The starting design is an 89-residue helical minibinder, set against a multi-sensor hybrid histidine kinase from Burkholderiaceae, of which the sequence here may be a single domain.

Target: MKTVLLVDDDPATIEAWTICMQEADCDVLCAYDGNAALALLAEHSVDIVVSDWMMPGLGGALLCQTMKNDNSLARIPFLMISGHPHPPAFVSYDGYLQKPVDMETLLSAVNRLCAAKTRPLY

Starting design: SRRAERALERVADRFLEIEEREPELARRIMERGFGIPDPAAYAGMTREEALEFFRNAARGTRFPSPEEALAEMERFIDEQVAEYERERQ

The binder gathers Phe34, Phe63, Glu72, Met73 and Phe76 around Phe90, in a loop of the target. From binder helix 2, Arg32 makes a backbone-to-backbone hydrogen bond with target Ala89, and Gly33 does so with Ala89 and Phe90. In the following loop, Gly35, Ile36 and Pro37 meet target Trp53, Leu62 and Met54, respectively. Binder helix 3 and the loop after it reach target Asn69, Ser92 and Tyr93.

All structures and binding outcomes here are computational estimates, and none has been measured. Each variant is built on and compared with the incumbent, the best design so far.

Glu31Asn/Pro37Ser is predicted to bind worse. Position 31, in helix 2, only grazes the target with either side chain. In the loop, serine gives up most of proline's contact with target Met54, and binder Asn56 also stops packing against target Asn69. A small polar group is probably a poor partner for methionine, though the two mutations cannot be separated.

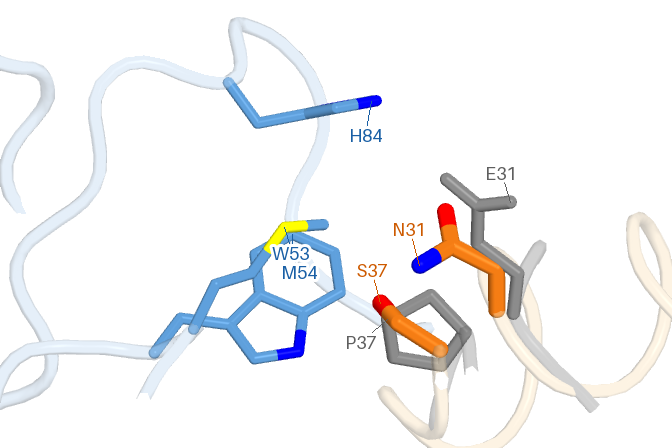
Glu31Asn/Pro37Ser, with old side chains in gray, new ones in orange, and target Trp53, Met54 and His84 in blue. These views use one predicted model apiece and draw its polar contacts as dashes; the text counts only contacts that most of the models share.

Gly35Val/Phe76Ile brings a large predicted loss. The backbone of Gly35 donates or accepts a hydrogen bond with target Trp53, and Phe76, in helix 4, rests against target Phe90, but the variant cannot be placed reliably on the target. Branched valine may crowd the loop, or the aromatic ring may be missed.

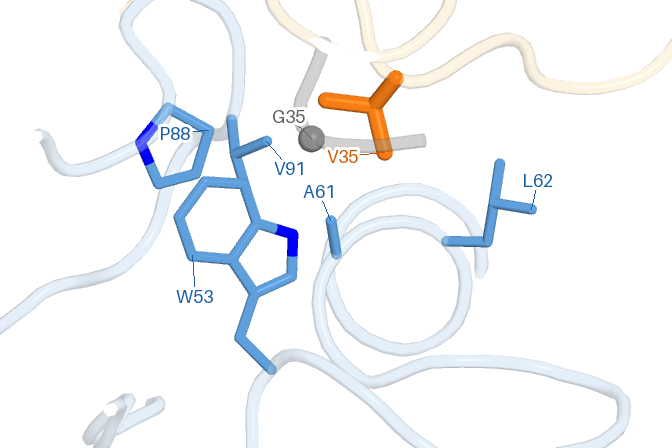
Gly35Val with target Trp53, Ala61, Leu62, Pro88 and Val91.

With Arg32Ile/Phe34Leu, predicted affinity decreases sharply. These helix 2 positions supply the backbone bond to target Ala89 and a ring against target Phe90. No dependable complex emerges, so either a disturbed backbone or poorer packing could be responsible.

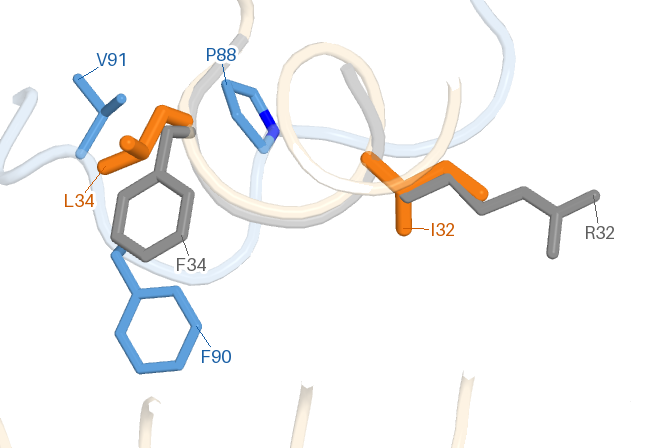
Arg32Ile/Phe34Leu beside target Pro88, Phe90 and Val91.

Asn56Glu/Thr61Ser leaves predicted affinity about the same, and the starting design stays. In helix 3, Glu56 keeps the backbone bond to target Asn69 and replaces packing with a side-chain hydrogen bond, while binder Arg59 loses its own bond to that residue. Ser61, in the loop, preserves the backbone bond to target Ser92. One polar contact seems to substitute for another.

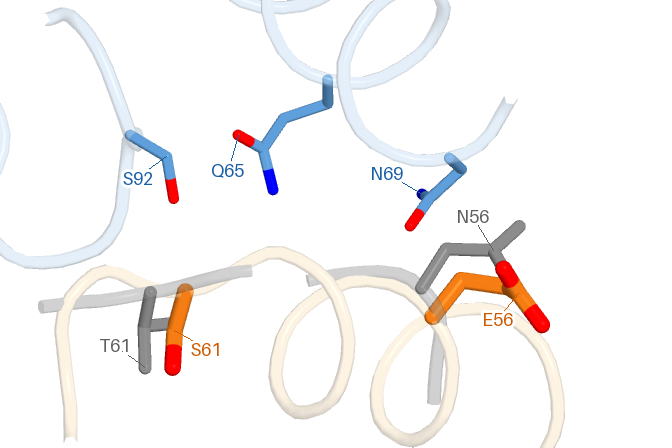
Asn56Glu/Thr61Ser with target Gln65, Asn69 and Ser92.

Thr61Ser/Glu72Ala is predicted to bind better and becomes the incumbent. Here Ser61 loses the backbone bond to target Ser92. In helix 4, Ala72 still touches target Phe90, and Phe76 gains contact with target Ala89. Removing a charge from beside a hydrophobic ring is a plausible benefit, but neither mutation is tested alone.

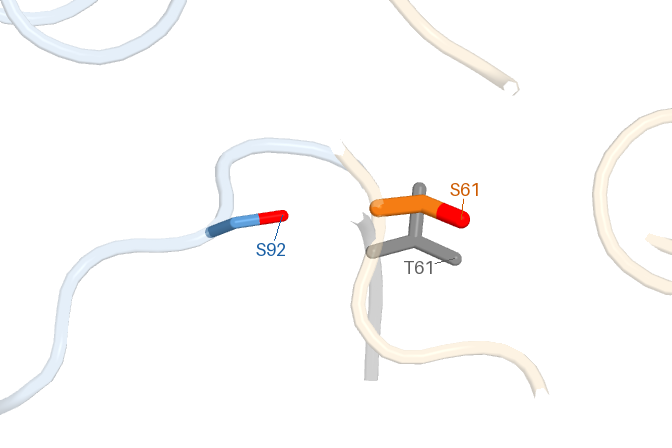
Thr61Ser next to target Ser92.

Ala72Leu makes no appreciable difference to predicted binding, so alanine is retained. Leucine also lies against target Phe90. Binder Ser61 recovers its bond to target Ser92, Arg62 switches its hydrogen bond from the backbone of target Tyr93 to the side chain, and Phe76 leaves target Ala89. Position 72 apparently accommodates either size of nonpolar group.

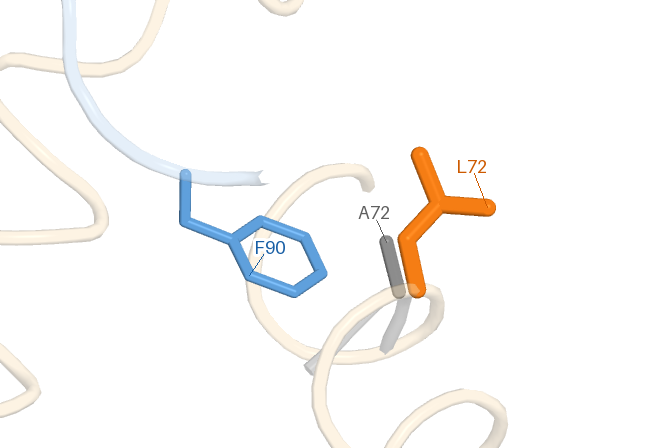
Ala72Leu next to target Phe90.

Gly60Ala gives a predicted gain and is carried forward. Glycine at this helix 3 position offers only a backbone bond to target Ser92. Alanine keeps it, adds another to target Asn69, and packs against target Gln65. Its methyl group probably fills a small space, and alanine's greater preference for helices may also steady this segment.

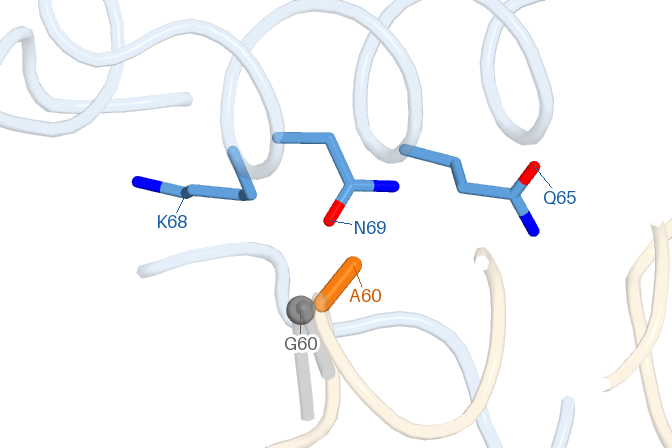
Gly60Ala with target Gln65, Lys68 and Asn69.

Predicted affinity decreases with Ala60Thr/Phe63Leu. Thr60 packs against target Lys68 and Asn69 instead of Gln65, and binder positions 56 and 60 both lose their backbone bonds to Asn69, although Arg59 gains a hydrogen bond there. In the loop, Leu63 fails to maintain phenylalanine's contact with target Phe90. Either change could account for the result.

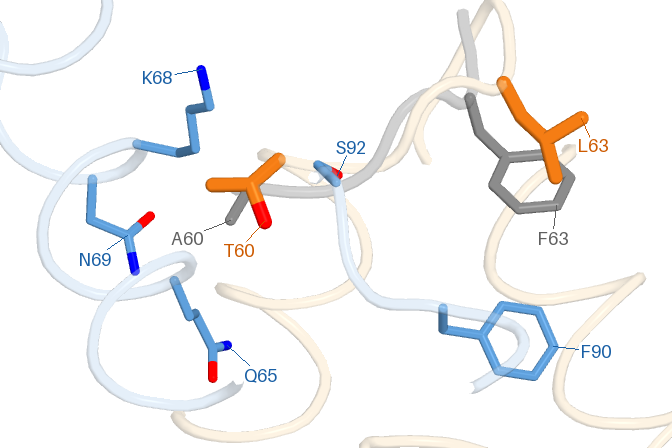
Ala60Thr/Phe63Leu among target Gln65, Lys68, Asn69, Phe90 and Ser92.

Phe34Tyr/Ala60Gly is predicted to bind worse. Tyr34 still lies against target Phe90, and binder Arg59 gains a hydrogen bond to target Asn69. Gly60 retains its backbone bonds but no longer reaches target Gln65. Undoing the earlier alanine substitution is a likely cause, which leaves the effect of the tyrosine hydroxyl unresolved.

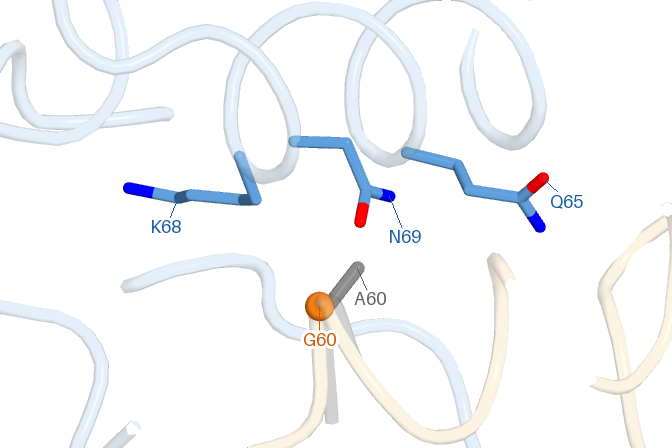
Ala60Gly with target Gln65, Lys68 and Asn69.

Gly35Asn produces a large predicted loss. Where glycine bonds through its backbone to target Trp53, asparagine leaves the binder without a trustworthy docking arrangement. This single mutation isolates position 35: the loop probably has no room for the side chain, or needs a backbone bend that glycine adopts most easily.

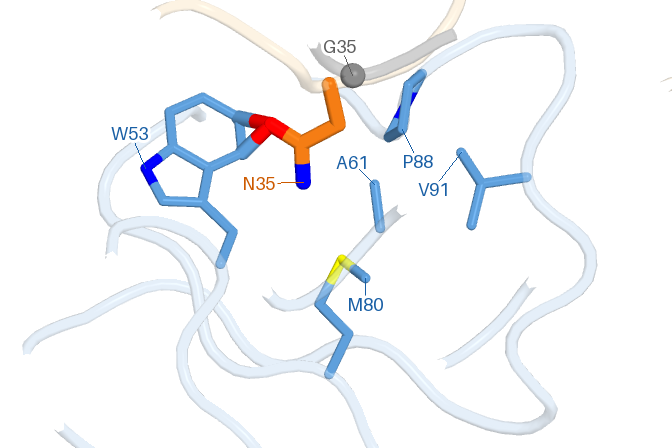
Gly35Asn among target Trp53, Ala61, Met80, Pro88 and Val91.

For Gly33Met/Pro37Glu, the outcome is a predicted loss. Met33 keeps the backbone bonds to target Ala89 and Phe90 and adds packing against Phe90, while Glu37 still touches target Met54. The contacts do not explain the decline, although placing a charge beside methionine may carry a cost.

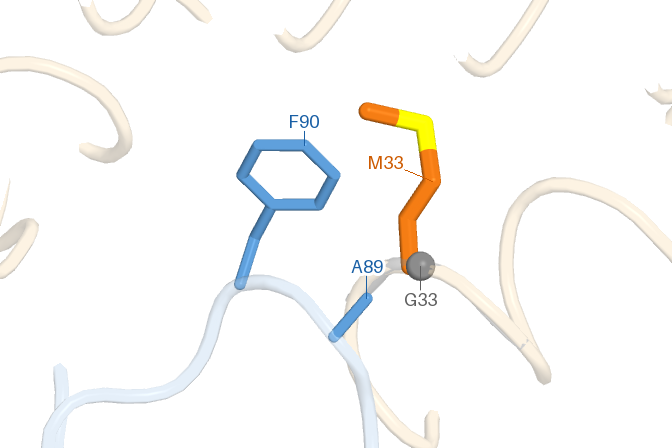
Gly33Met beside target Ala89 and Phe90.

Ala58Pro/Arg59Ala is predicted to bind much worse. Position 58, previously without a lasting contact, now meets target Phe90, while Ala59 loses arginine's packing against target Asn69. Binder Ala60 also loses its hold on target Gln65, Asn69 and Ser92. Proline lacks the backbone hydrogen that a helix uses for bonding, so it may distort helix 3, though the missing arginine could contribute.

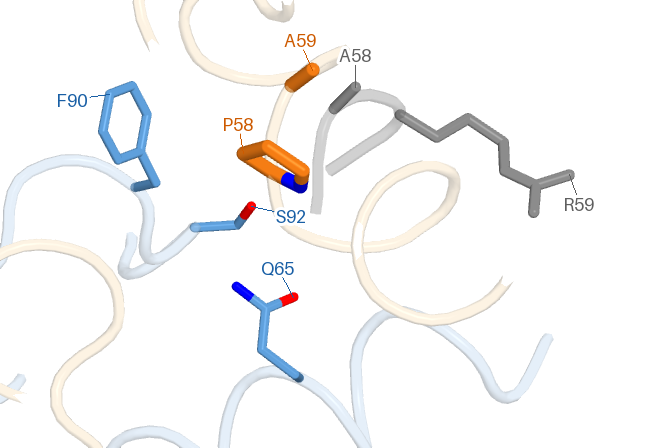
Ala58Pro/Arg59Ala, with the old binder laid onto the new pose, near target Gln65, Phe90 and Ser92.

Ala60Glu greatly decreases predicted affinity. Like threonine, glutamate moves from target Gln65 to Lys68 and Asn69 while keeping the bond to Ser92. The backbone bonds from binder positions 56 and 60 to target Asn69 again disappear. The repeated pattern suggests that groups larger than methyl keep helix 3 from seating closely.

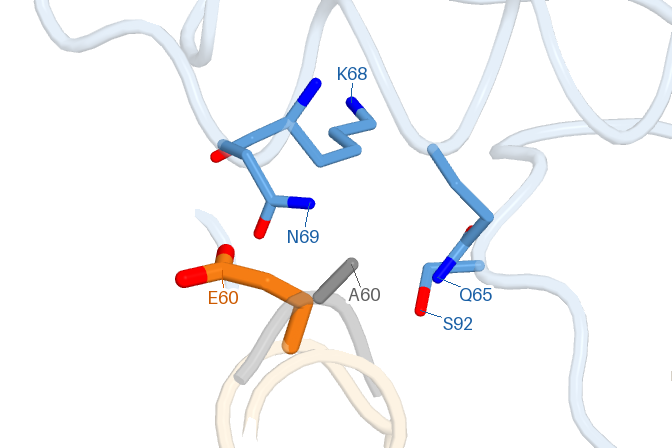
Ala60Glu with target Gln65, Lys68, Asn69 and Ser92.

Gly35Gln/Phe63Leu leads to a steep predicted loss. Whether these loop positions still meet target Trp53 and Phe90 cannot be said, because the modelled placement is too uncertain. The result fits the other replacements of Gly35, though removing the ring at 63 may add to it.

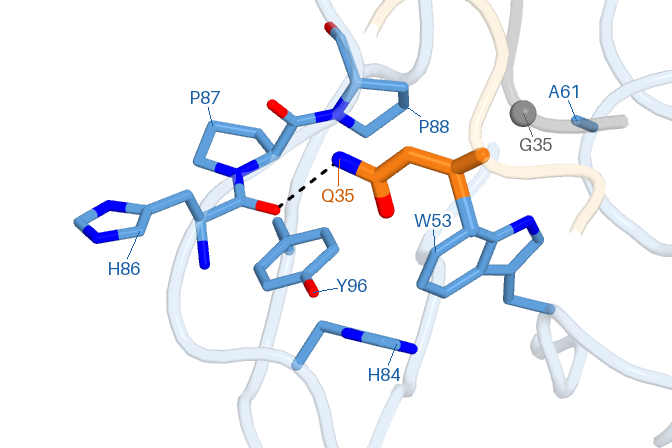
Gly35Gln with target residues including Trp53, His86 and Pro88.

With Pro37Val/Phe63Tyr, predicted affinity increases, and both mutations join the incumbent. Val37 takes over proline's packing against target Met54, and Tyr63 keeps an aromatic ring against target Phe90. Both preserve the kind of surface their loops present. The partners are unchanged, so the contacts do not reveal why the pair helps or which mutation matters.

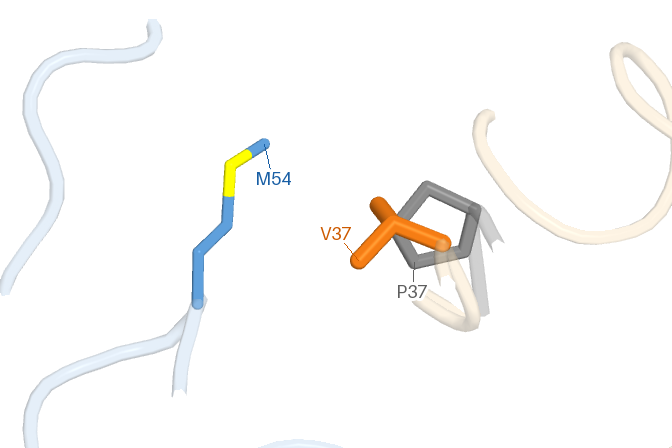
Pro37Val next to target Met54.

Glu19Leu/Asp78Glu is predicted to bind about as well as the incumbent and is not adopted. These positions, in helices 1 and 4, make no persistent contact with the target before or after, which probably explains their indifference.

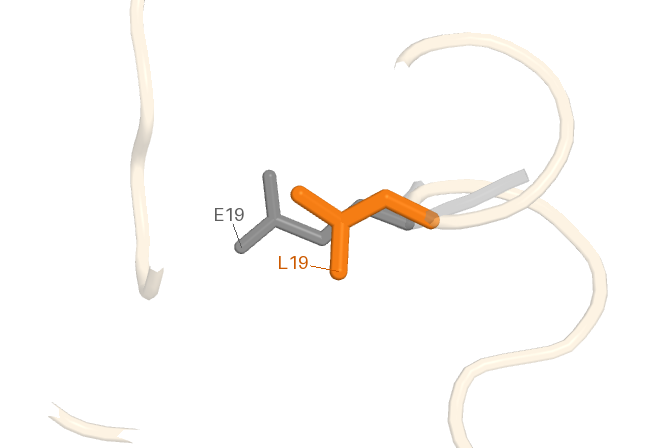
Glu19Leu, with no target residue close enough to be drawn.

Ala57Leu results in a predicted loss. Alanine at this helix 3 position only brushes target Gln65, whereas leucine packs against it, but binder Arg62 stops packing against target Ser92. The added bulk may gain one contact at the expense of the neighboring loop's fit.

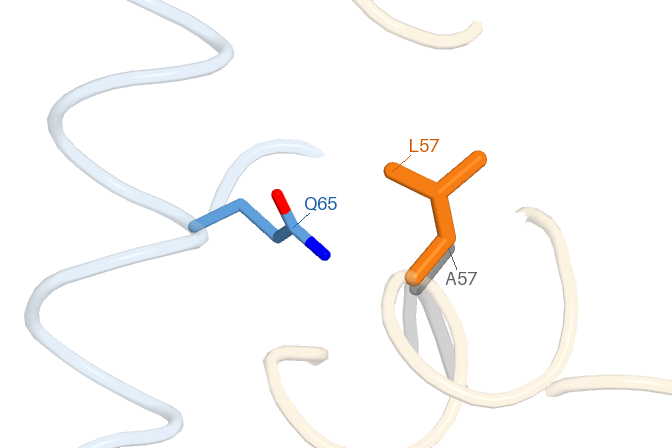
Ala57Leu next to target Gln65.

Pro66Val leaves predicted binding essentially unchanged, and proline stays. Neither residue engages the target from this spot in helix 4. Binder Arg59 loses its packing against target Asn69, apparently at little cost.

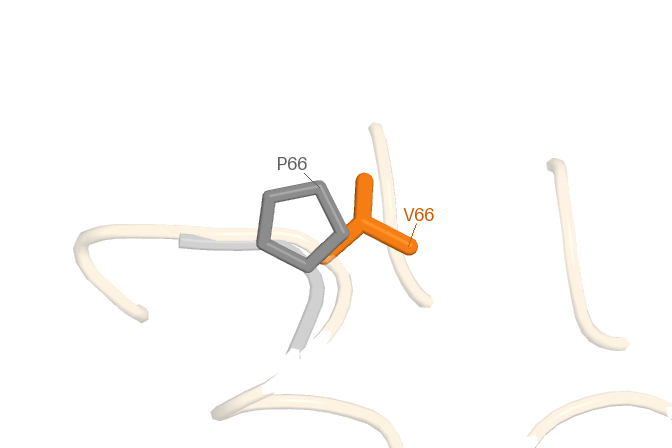
Pro66Val, with no target residue near enough to appear.

Gly33Phe/Gly35Glu is predicted to bind far worse. The glycines provide backbone bonds to target Ala89, Phe90 and Trp53, and with both replaced no credible arrangement is found. Since methionine at 33 preserves the docking and every variant altering Gly35 loses it, Glu35 is the likelier cause, though Phe33 is not cleared.

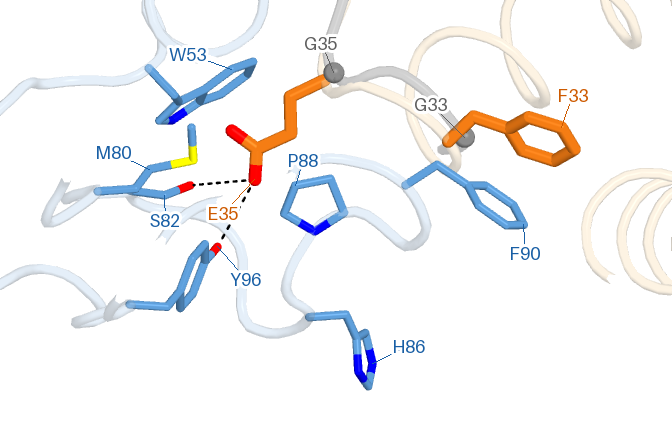
Gly33Phe/Gly35Glu with target residues including Trp53, Pro88 and Phe90.

The best design overall is Pro37Val/Gly60Ala/Thr61Ser/Phe63Tyr/Glu72Ala. It is predicted to bind far better than the starting design, and its interface is modelled with confidence.

Final design: SRRAERALERVADRFLEIEEREPELARRIMERGFGIVDPAAYAGMTREEALEFFRNAARASRYPSPEEALAAMERFIDEQVAEYERERQ

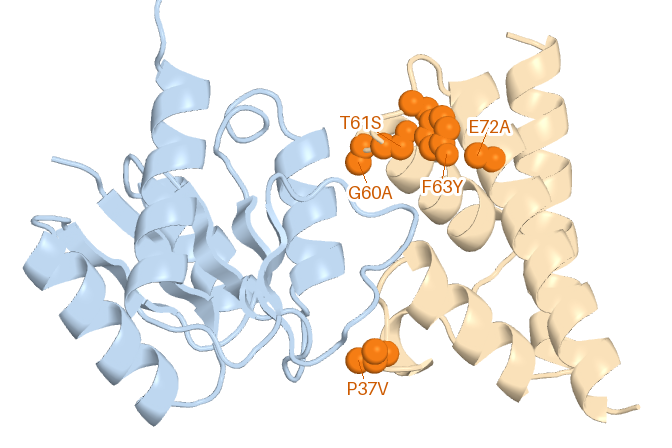
The whole final complex, with the target in pale blue, the binder in pale orange, and side chains that differ from the start as orange spheres.

Against this target, the predictions favor a binder that surrounds target Phe90 with aromatic and nonpolar groups: Phe34, Tyr63, Met73, Phe76, and alanine or leucine at 72. Variants exchanging a ring at 34, 63 or 76 for an aliphatic side chain all fare worse, although each carries a second mutation. Beside this cluster, the favored designs keep backbone bonds from binder positions 32 and 33 to the target's Ala89–Phe90 loop, glycine at 35 against target Trp53, and nonpolar Ile36 and Val37 against target Leu62 and Met54.

Along helix 3 and its following loop, the predictions favor alanine at 60, touching target Gln65, amid hydrogen bonds from binder positions 56, 59, 60 and 62 to target Asn69, Ser92 and Tyr93. Changes away from the interface offer no evident benefit. The clearest things to avoid are replacing Gly35 and going larger than alanine at 57 or 60. Paired mutations also argue, less firmly, against serine or glutamate at 37 and proline within helix 3.